Side-chain changes in a minibinder against a ChsH2 OB-fold protein

The target was a ChsH2 C-terminal OB-fold domain-containing protein from Pseudonocardiaceae.

Target sequence: MDVQPVVAEPDPRVRVAGEGDGLLLLGVRCAGCGLAAVEPVLRCGACGGDTEPTSLRPNGNVWSWTVVGVGPDRGTAFAYVDLDDGPRVLVRLGEGTPRVVGTRVRVRGTTPDGDLEAGA

Starting binder: MSIREILESVVEEALESGGAGIEIRKVGSDSAEYIDPKSVDDLLKIMEEAAKNGISLEIDIIPKN

Backbone model:
């Protein structure tokens, strides 16, 4: 069964295009001020300008992380990553990636459930 | 497992533990927030607020007694 958003009208997942070294995130950029977002917003939250579709590079640095400390999922980590192109995105951190603010990471793709996954 | 599914598991486990709470500890600080488990959206909002301040978190389940 393919993963598809069945829940009507939720915010869509961050979309990706390509694979491997060619992977890009699909987002928008404000035509007025140049700020980028991964959410497909129609208007820029900073200046109110119209947005245009854009591709964003998948590289960034860990801004903050969260770890589950209990239960069968103990040790699972998430991170907010500041992408080089500007947006901050929530990702699943891959195994072996240090849980350290500032760690250089790259989005590798999406999990089968549609979340972004990133690692060093 | 998705991030949402993992957080759902934490909430479900707290509910199954007889009303155990969820403790959210700020890394590098003595402070922690104790919440009654209601929904994944509550956890996500707390994570988002912490991220605005560059604060990393540990999420645990704390027995009621």
């Amino acid at each position: 069964m393919d993963v598809q958003p069945v829940v009507a009208e939720p915010d869509p997942r961050v979309r990706v295009a390509g694979e491997g070294d060619g992977l890009l995130l699909l987002g928008v950029r404000c035509a007025g001020c140049g700020l980028a977002a991964v959410e497909p917003v129609l208007r820029c939250g900073a200046c109110g300008g119209d947005t245009e579709p854009t591709s964003l590079r998948p590289n960034g640095n860990v801004w903050s992380w969260t770890v589950v400390g209990v239960g069968p999922d103990r040790g699972t980590a998430f991170a907010y990553v500041d992408l080089d192109d500007g947006p901050r995105v929530l990702v699943r951190l891959g195994e072996g990636t240090p849980r350290v603010v500032g760690t250089r990471v790259r989005v590798r793709g999406t999990t089968p459930d549609g979340d972004l996954e990133a690692g060093a | 497992m998705s991030i949402r599914e993992i957080l759902e598991s934490v909430v479900e486990e707290a509910l199954e533990s007889g009303g155990a709470g969820i403790e959210i500890r700020k890394v590098g600080s003595d402070s922690a927030e104790y919440i009654d488990p209601k929904s994944v959206d509550d956890l996500l909002k707390i994570m988002e607020e912490a991220a605005k301040n560059g604060i990393s978190l540990e999420i645990d389940i704390i027995p009621k007694n």

None of these binders was made or tested, so every structure and outcome here is a prediction.

The bottom line on the first trial, E13T+M47V+S56N+L57F, was poorer predicted binding. The variant could not be placed reliably on the target. In the parent, here the starting design, binder Ser56 hydrogen-bonded to target Trp65, Leu57 paired its backbone with Trp65 and Val67, and Met47 rested on Phe78. Bulkier residues at 56 and 57 may have crowded that strand pairing.

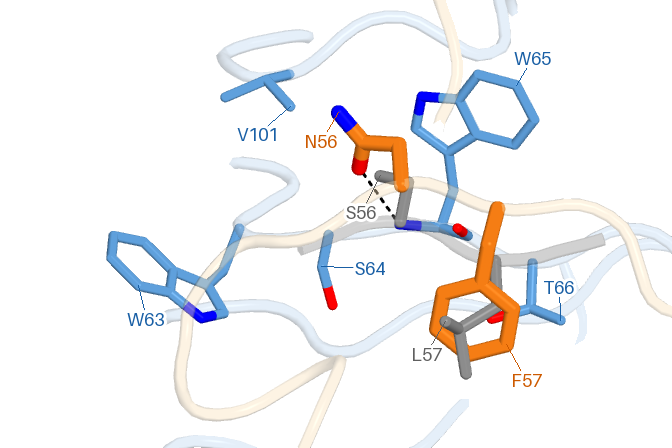
S56N and L57F near target Ser64, Trp65 and Thr66, with old side chains in gray, new ones in orange and target residues in blue. These views use one predicted model apiece and draw its polar contacts as dashes; the text counts only contacts that most of the models share.

Against the parent, S2N+R4L+V27D+D60R likely tied on binding, and it was not kept. Binder Asn2 lost the backbone hydrogen bond that Ser2 had made to target Asp113, while Arg60 settled against Val70 and Leu4 grazed Asp11. Asp27 still touched Trp65 despite its charge. Small gains and losses may have cancelled.

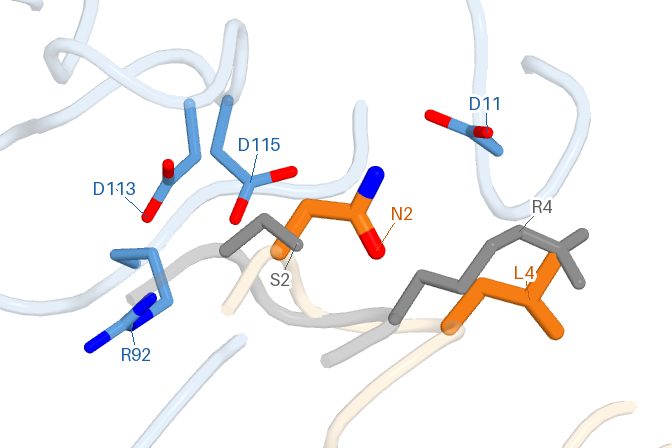
S2N and R4L with target Asp11, Arg92, Asp113 and Asp115.

For V27I+G54R, the computed verdict was stabilizing for binding, and it became the parent. Binder Gly54 had hardly reached the target, whereas Arg54 lay along target Trp63 and Val101 and hydrogen-bonded to the Trp63 backbone. Arginine suits such a spot, with a greasy stem for nonpolar neighbors and a polar tip for a carbonyl. Ile27 kept the Trp65 contact with a slightly larger side chain and may also have contributed.

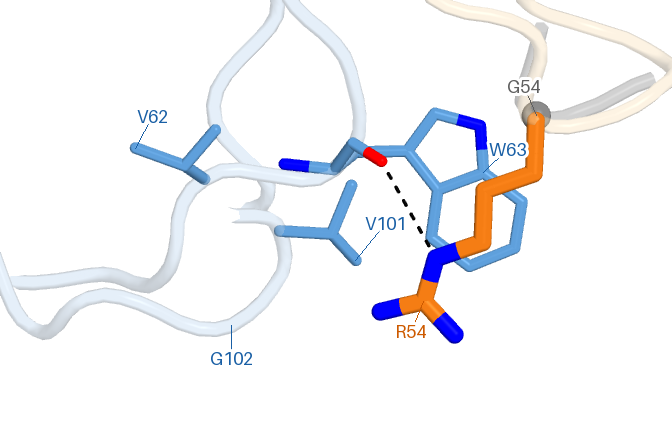
G54R with target Val62, Trp63, Val101 and Gly102.

The G18P+L44F+E58K+I61V variant was expected to bind more strongly than the parent, and it was carried forward. In the binder's second helix, Leu44 had only brushed target Tyr80 and Leu90, while Phe44 made a firmer contact with Pro10. Lys58 kept Val67 but lost Gly69, and Val61 stayed on Val70. Pro18, away from the target, could have stiffened its loop. The aromatic ring was a plausible contributor, though no change was isolated.

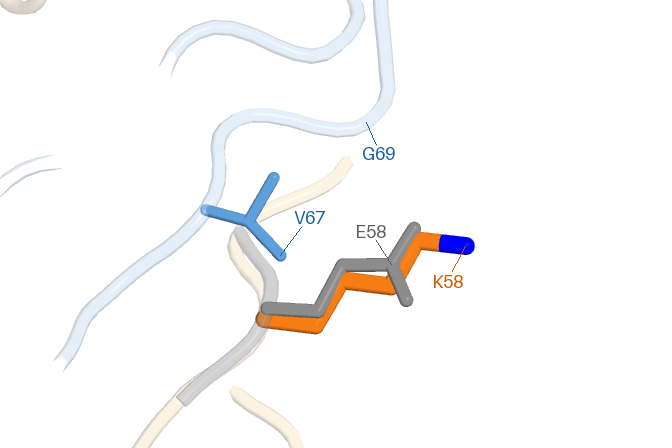
E58K with target Val67 and Gly69.

Once I3V+M47R+R54Y+V61F was introduced, the predicted interaction weakened sharply, leaving no trustworthy bound arrangement. Binder Ile3 had nestled among target Phe78, Leu90, Val91, Arg92 and Asp115, and Met47 covered Phe78 and Leu90 from the second helix. Shortening one and putting a charge on the other probably spoiled this largely hydrophobic patch, though replacing Arg54 or enlarging Val61 could also have hurt.

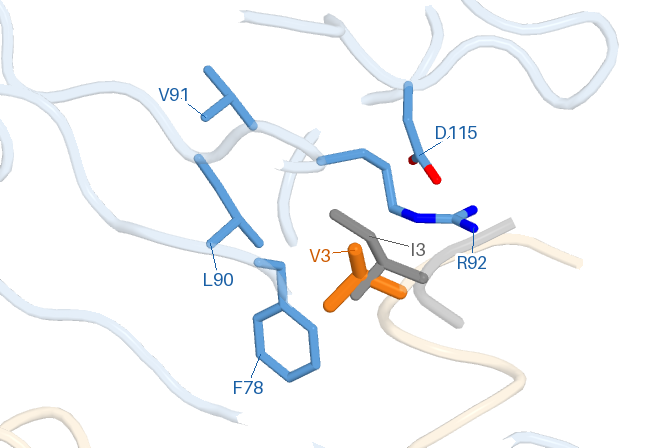
I3V with target Phe78, Leu90, Val91, Arg92 and Asp115.

With I6V+E13D+M47L+L57H in place, the modelled binder appeared to underperform the parent. Binder Val6 no longer reached target Phe78 or Arg92, and Leu47 held Phe78 but lost Leu90. His57 preserved the backbone pairing without resting on Thr66, and Asp13 gave up an already faint contact. Thinner nonpolar coverage was the likely cost.

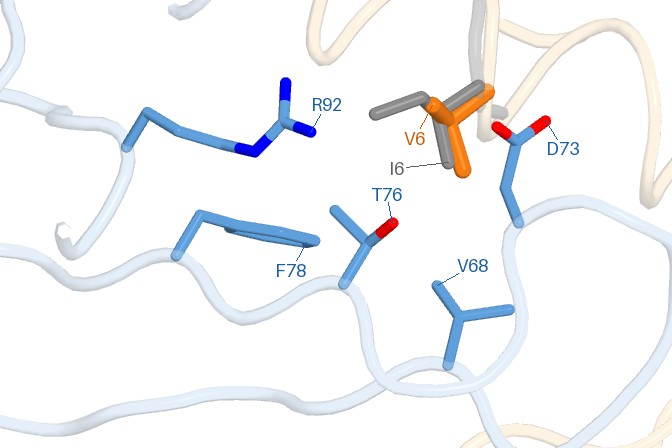
I6V with target Val68, Asp73, Thr76, Phe78 and Arg92.

For M1H+L7I+V10W+R54F, the bottom line was much poorer predicted binding. No dependable complex emerged, so the cause was uncertain. Binder Leu7 had leaned on target Phe78, and Val10 had sat just within reach of Val68, where tryptophan might not have fitted. Phe54 also lacked the polar tip that arginine had offered the Trp63 backbone.

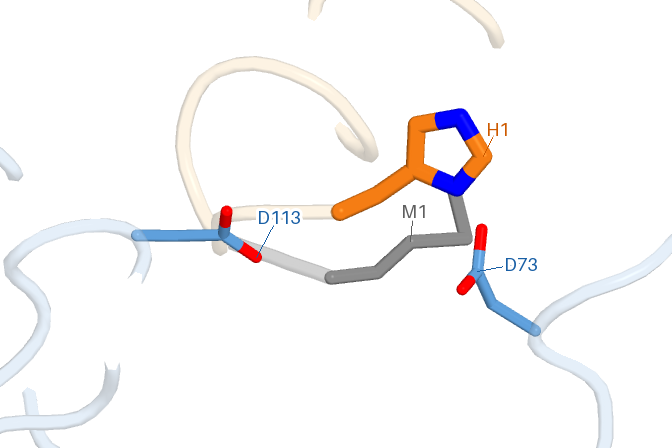
M1H with target Asp73 and Asp113.

Set against the parent, R4K+L57V was a likely tie on binding, and the parent stayed. Binder Val57 kept the backbone hydrogen bonds to target Trp65 and Val67 and the contact with Thr66. Valine favors strands and could apparently do leucine's job here. Lys4 lost only a glancing touch on Pro10.

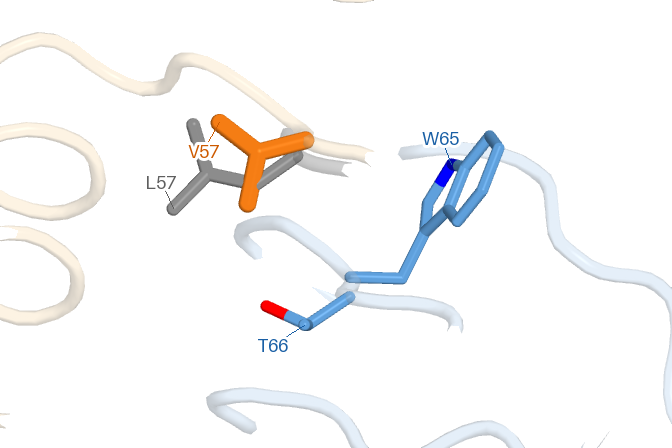
L57V with target Trp65 and Thr66.

The computed verdict on I3Y+I55N+K58I was destabilizing for binding. Binder Tyr3 retained target Phe78, Leu90 and Asp115 but lost Val91 and Arg92, and Met47 came off Phe78. The ring may have been too bulky to sit where isoleucine had. Ile58 made less contact with Val67 than lysine did, and Asn55 remained marginal.

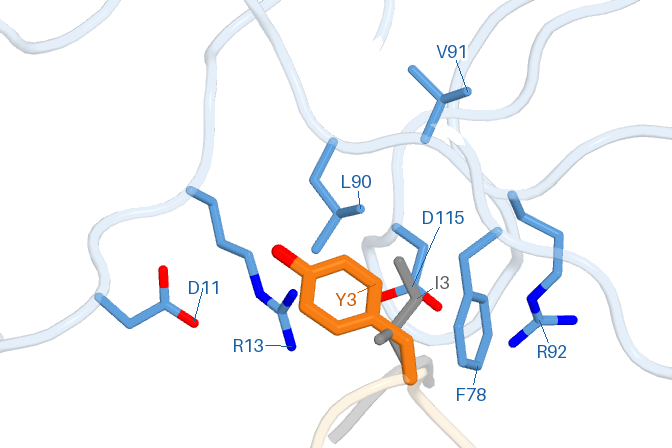
I3Y with target Phe78, Leu90, Val91, Arg92 and Asp115.

The M1K+Y34F+I62A variant was predicted to show stronger binding than the parent, and it took over that role. Binder Lys1 kept the backbone hydrogen bond that Met1 had made to target Arg92 and added a salt bridge with Asp73, an acidic loop residue. Positions 34 and 62 were off the interface before and after. The charge pair was therefore the most direct explanation, although effects on the binder's own fold could not be excluded.

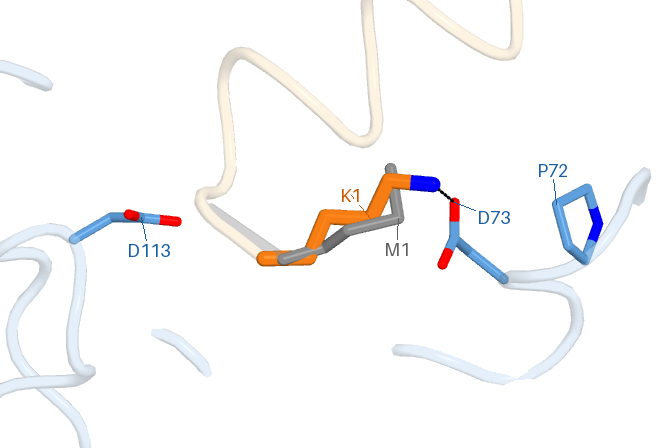
M1K with target Pro72, Asp73 and Asp113.

Once L15K+G28D was introduced, the modelled interaction persisted about unaltered, and the changes were not retained. Neither binder position engaged the target before or after, which probably explained why both accepted a charge.

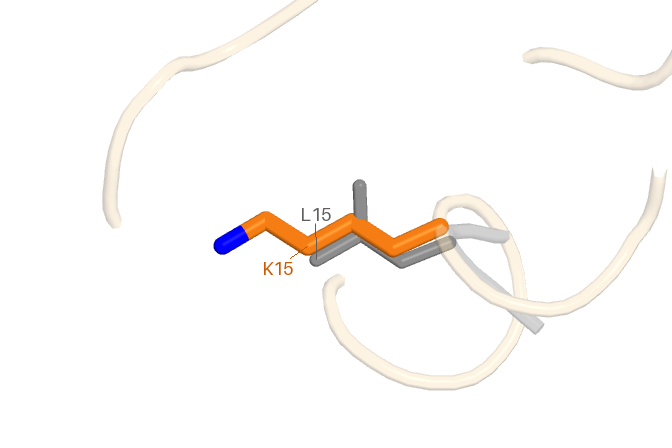
L15K, with no target residue near enough to be drawn.

With K1H+I6H+R54F in place, the binder was predicted to fall short of the parent. Its His1 traded the salt bridge with target Asp73 for a hydrogen bond, and Phe54 covered Trp63 and Val101 without bonding to the backbone. His6 kept only Phe78, while binder Ile3 lost side-chain contact with Arg92 and Asp115, and Leu7 left Phe78. The first helix seemed to sit less snugly with a polar ring at position 6.

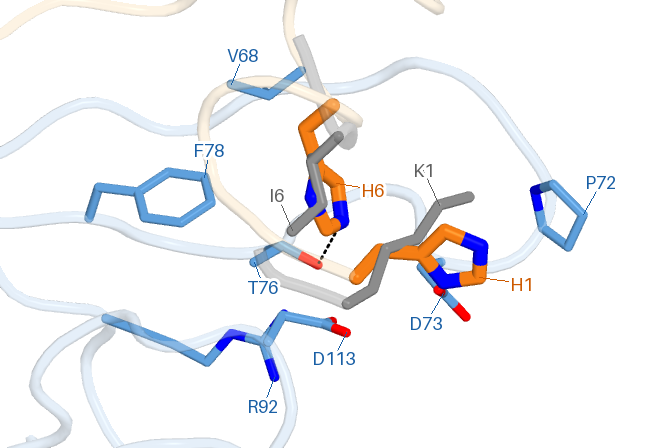
I6H and K1H with target Asp73, Phe78, Arg92 and Asp113.

The bottom line on S2N+L57M+I59Q was a large drop in predicted binding, and the variant found no convincing position on the target. Binder Leu57 and Ile59 had both rested on target Thr66 while their backbones paired with the Trp65 to Gly69 stretch. Flexible methionine and polar glutamine may have supported that strand poorly. S2N had already appeared in a tie, making it the weaker suspect.

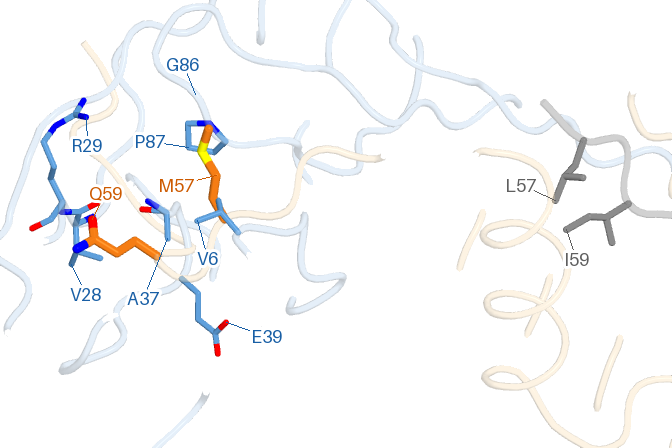
L57M and I59Q, with the variant laid onto the earlier design's pose and target Val28, Arg29, Ala37 and Glu39 drawn.

Against the parent, K1M+L15K+F44L+S56P likely lost on binding by a wide margin. Binder Pro56 still touched target Trp65 but made neither of serine's hydrogen bonds to it. Proline has no hydroxyl or backbone NH and fits poorly in most strands. Met1 also gave up the Asp73 salt bridge, and Leu44 touched Pro10 instead of Leu90, where Phe44 sat in this parent. Several losses probably added up.

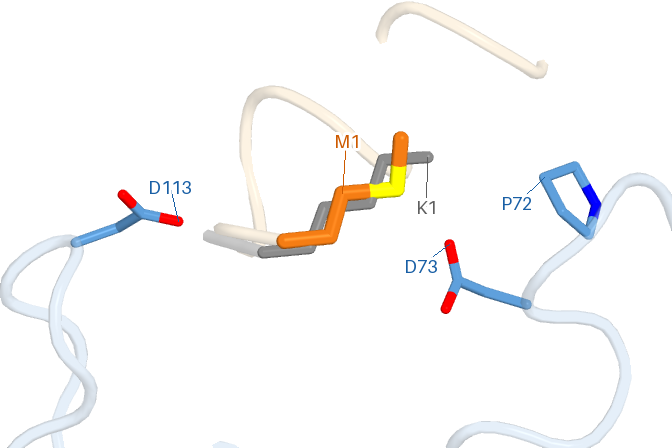
K1M with target Pro72, Asp73 and Asp113.

For S17R+G28D+I35V, the computed verdict was neutral for binding, so the parent stood. All three binder positions had been clear of the target, and only Arg17 came close enough to skim target Val70, apparently too lightly to matter.

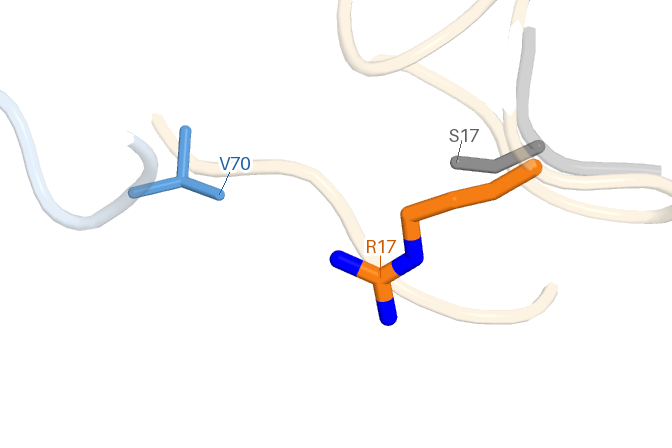
S17R with target Val70.

The F44Y+M47Y+E48L variant was expected to show weaker binding than the parent. Binder Tyr47 added target Thr66 to its contacts, and Leu48 gained a hold on Pro10 and Tyr80. However, Tyr44 only grazed Leu90, and binder Ile6 shifted from Phe78 toward Val68 and Thr76. The extra bulk may have disturbed how the two helices shared the hydrophobic patch, so added contacts did not ensure a better fit.

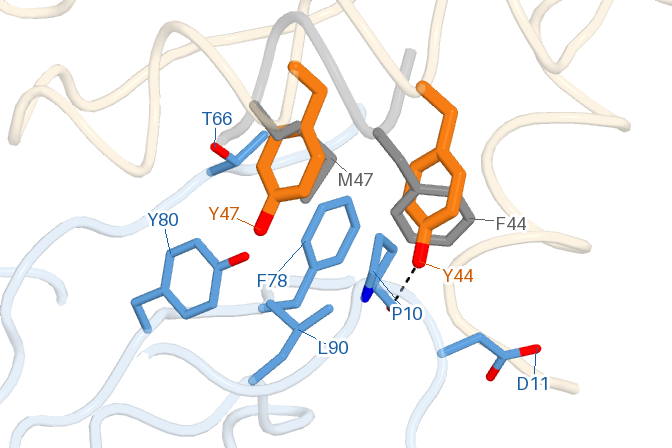
M47Y and F44Y with target Pro10, Thr66, Phe78, Tyr80 and Leu90.

Once L7F+R54A+S56Y was introduced, the predicted interaction weakened greatly, and no reliable binding geometry remained. Binder Ala54 was presumably too short to cover target Trp63 and Val101. Tyr56 put a large ring where a small serine had bonded to Trp65, and Phe7 could have crowded Phe78. Any of these might have been responsible.

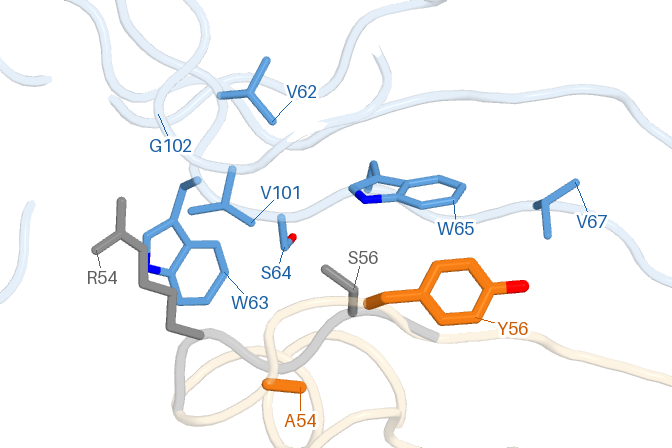
R54A and S56Y with target Trp63, Ser64, Trp65 and Val101.

With I6V+M47Q+R54H+L57H in place, the modelled binder appeared to underperform the parent. Its His54 and His57 preserved the contacts of the residues they replaced, and Gln47 gained a hydrogen bond to target Thr66 but lost Leu90. Val6 again missed Phe78 and Arg92, and binder Ser2, Val10 and Glu13 lost interactions too. The new hydrogen bond apparently did not make up for the looser helix contacts.

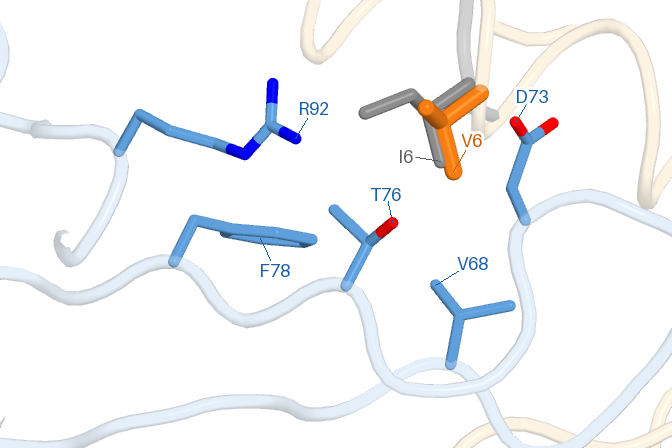
I6V with target Val68, Asp73, Thr76, Phe78 and Arg92.

The best design overall carried M1K+G18P+V27I+Y34F+L44F+G54R+E58K+I61V+I62A. It was predicted to bind far better than the start, with a confidently modelled interface.

Final binder: KSIREILESVVEEALESPGAGIEIRKIGSDSAEFIDPKSVDDLFKIMEEAAKNRISLKIDVAPKN

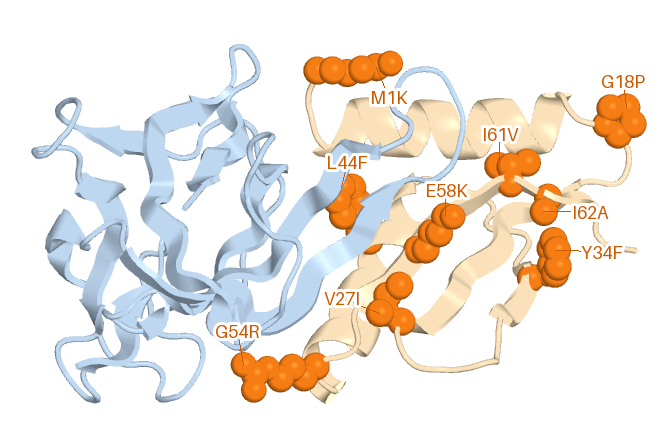
The whole final complex, with the target pale blue, the binder pale orange and side chains that differ from the start as orange spheres.

Because changes always came in groups, the preferences at single positions were inferences. The predictions favored a binder strand paired with target Trp65 to Gly69, with a small hydrogen-bonding serine at 56, leucine or valine at 57 and isoleucine at 59. They also favored closely fitted nonpolar side chains over target Phe78 and Leu90, supplied by binder Ile3, Ile6, Leu7, Phe44 and Met47. Every variant that replaced Ile3, Ile6, Leu7, Met47 or Ser56 fared worse, whether the newcomer was smaller, larger or more polar.

At the edges, the predictions favored lysine at binder position 1, pairing with target Asp73, and arginine at 54, covering Trp63 and Val101 while bonding to the Trp63 backbone. Binder positions 4, 15, 17, 28 and 35 appeared tolerant. The changes to avoid were proline or bulk at 56, glutamine at 59, and anything that pulled the helices off Phe78 and Leu90, even in exchange for new contacts elsewhere.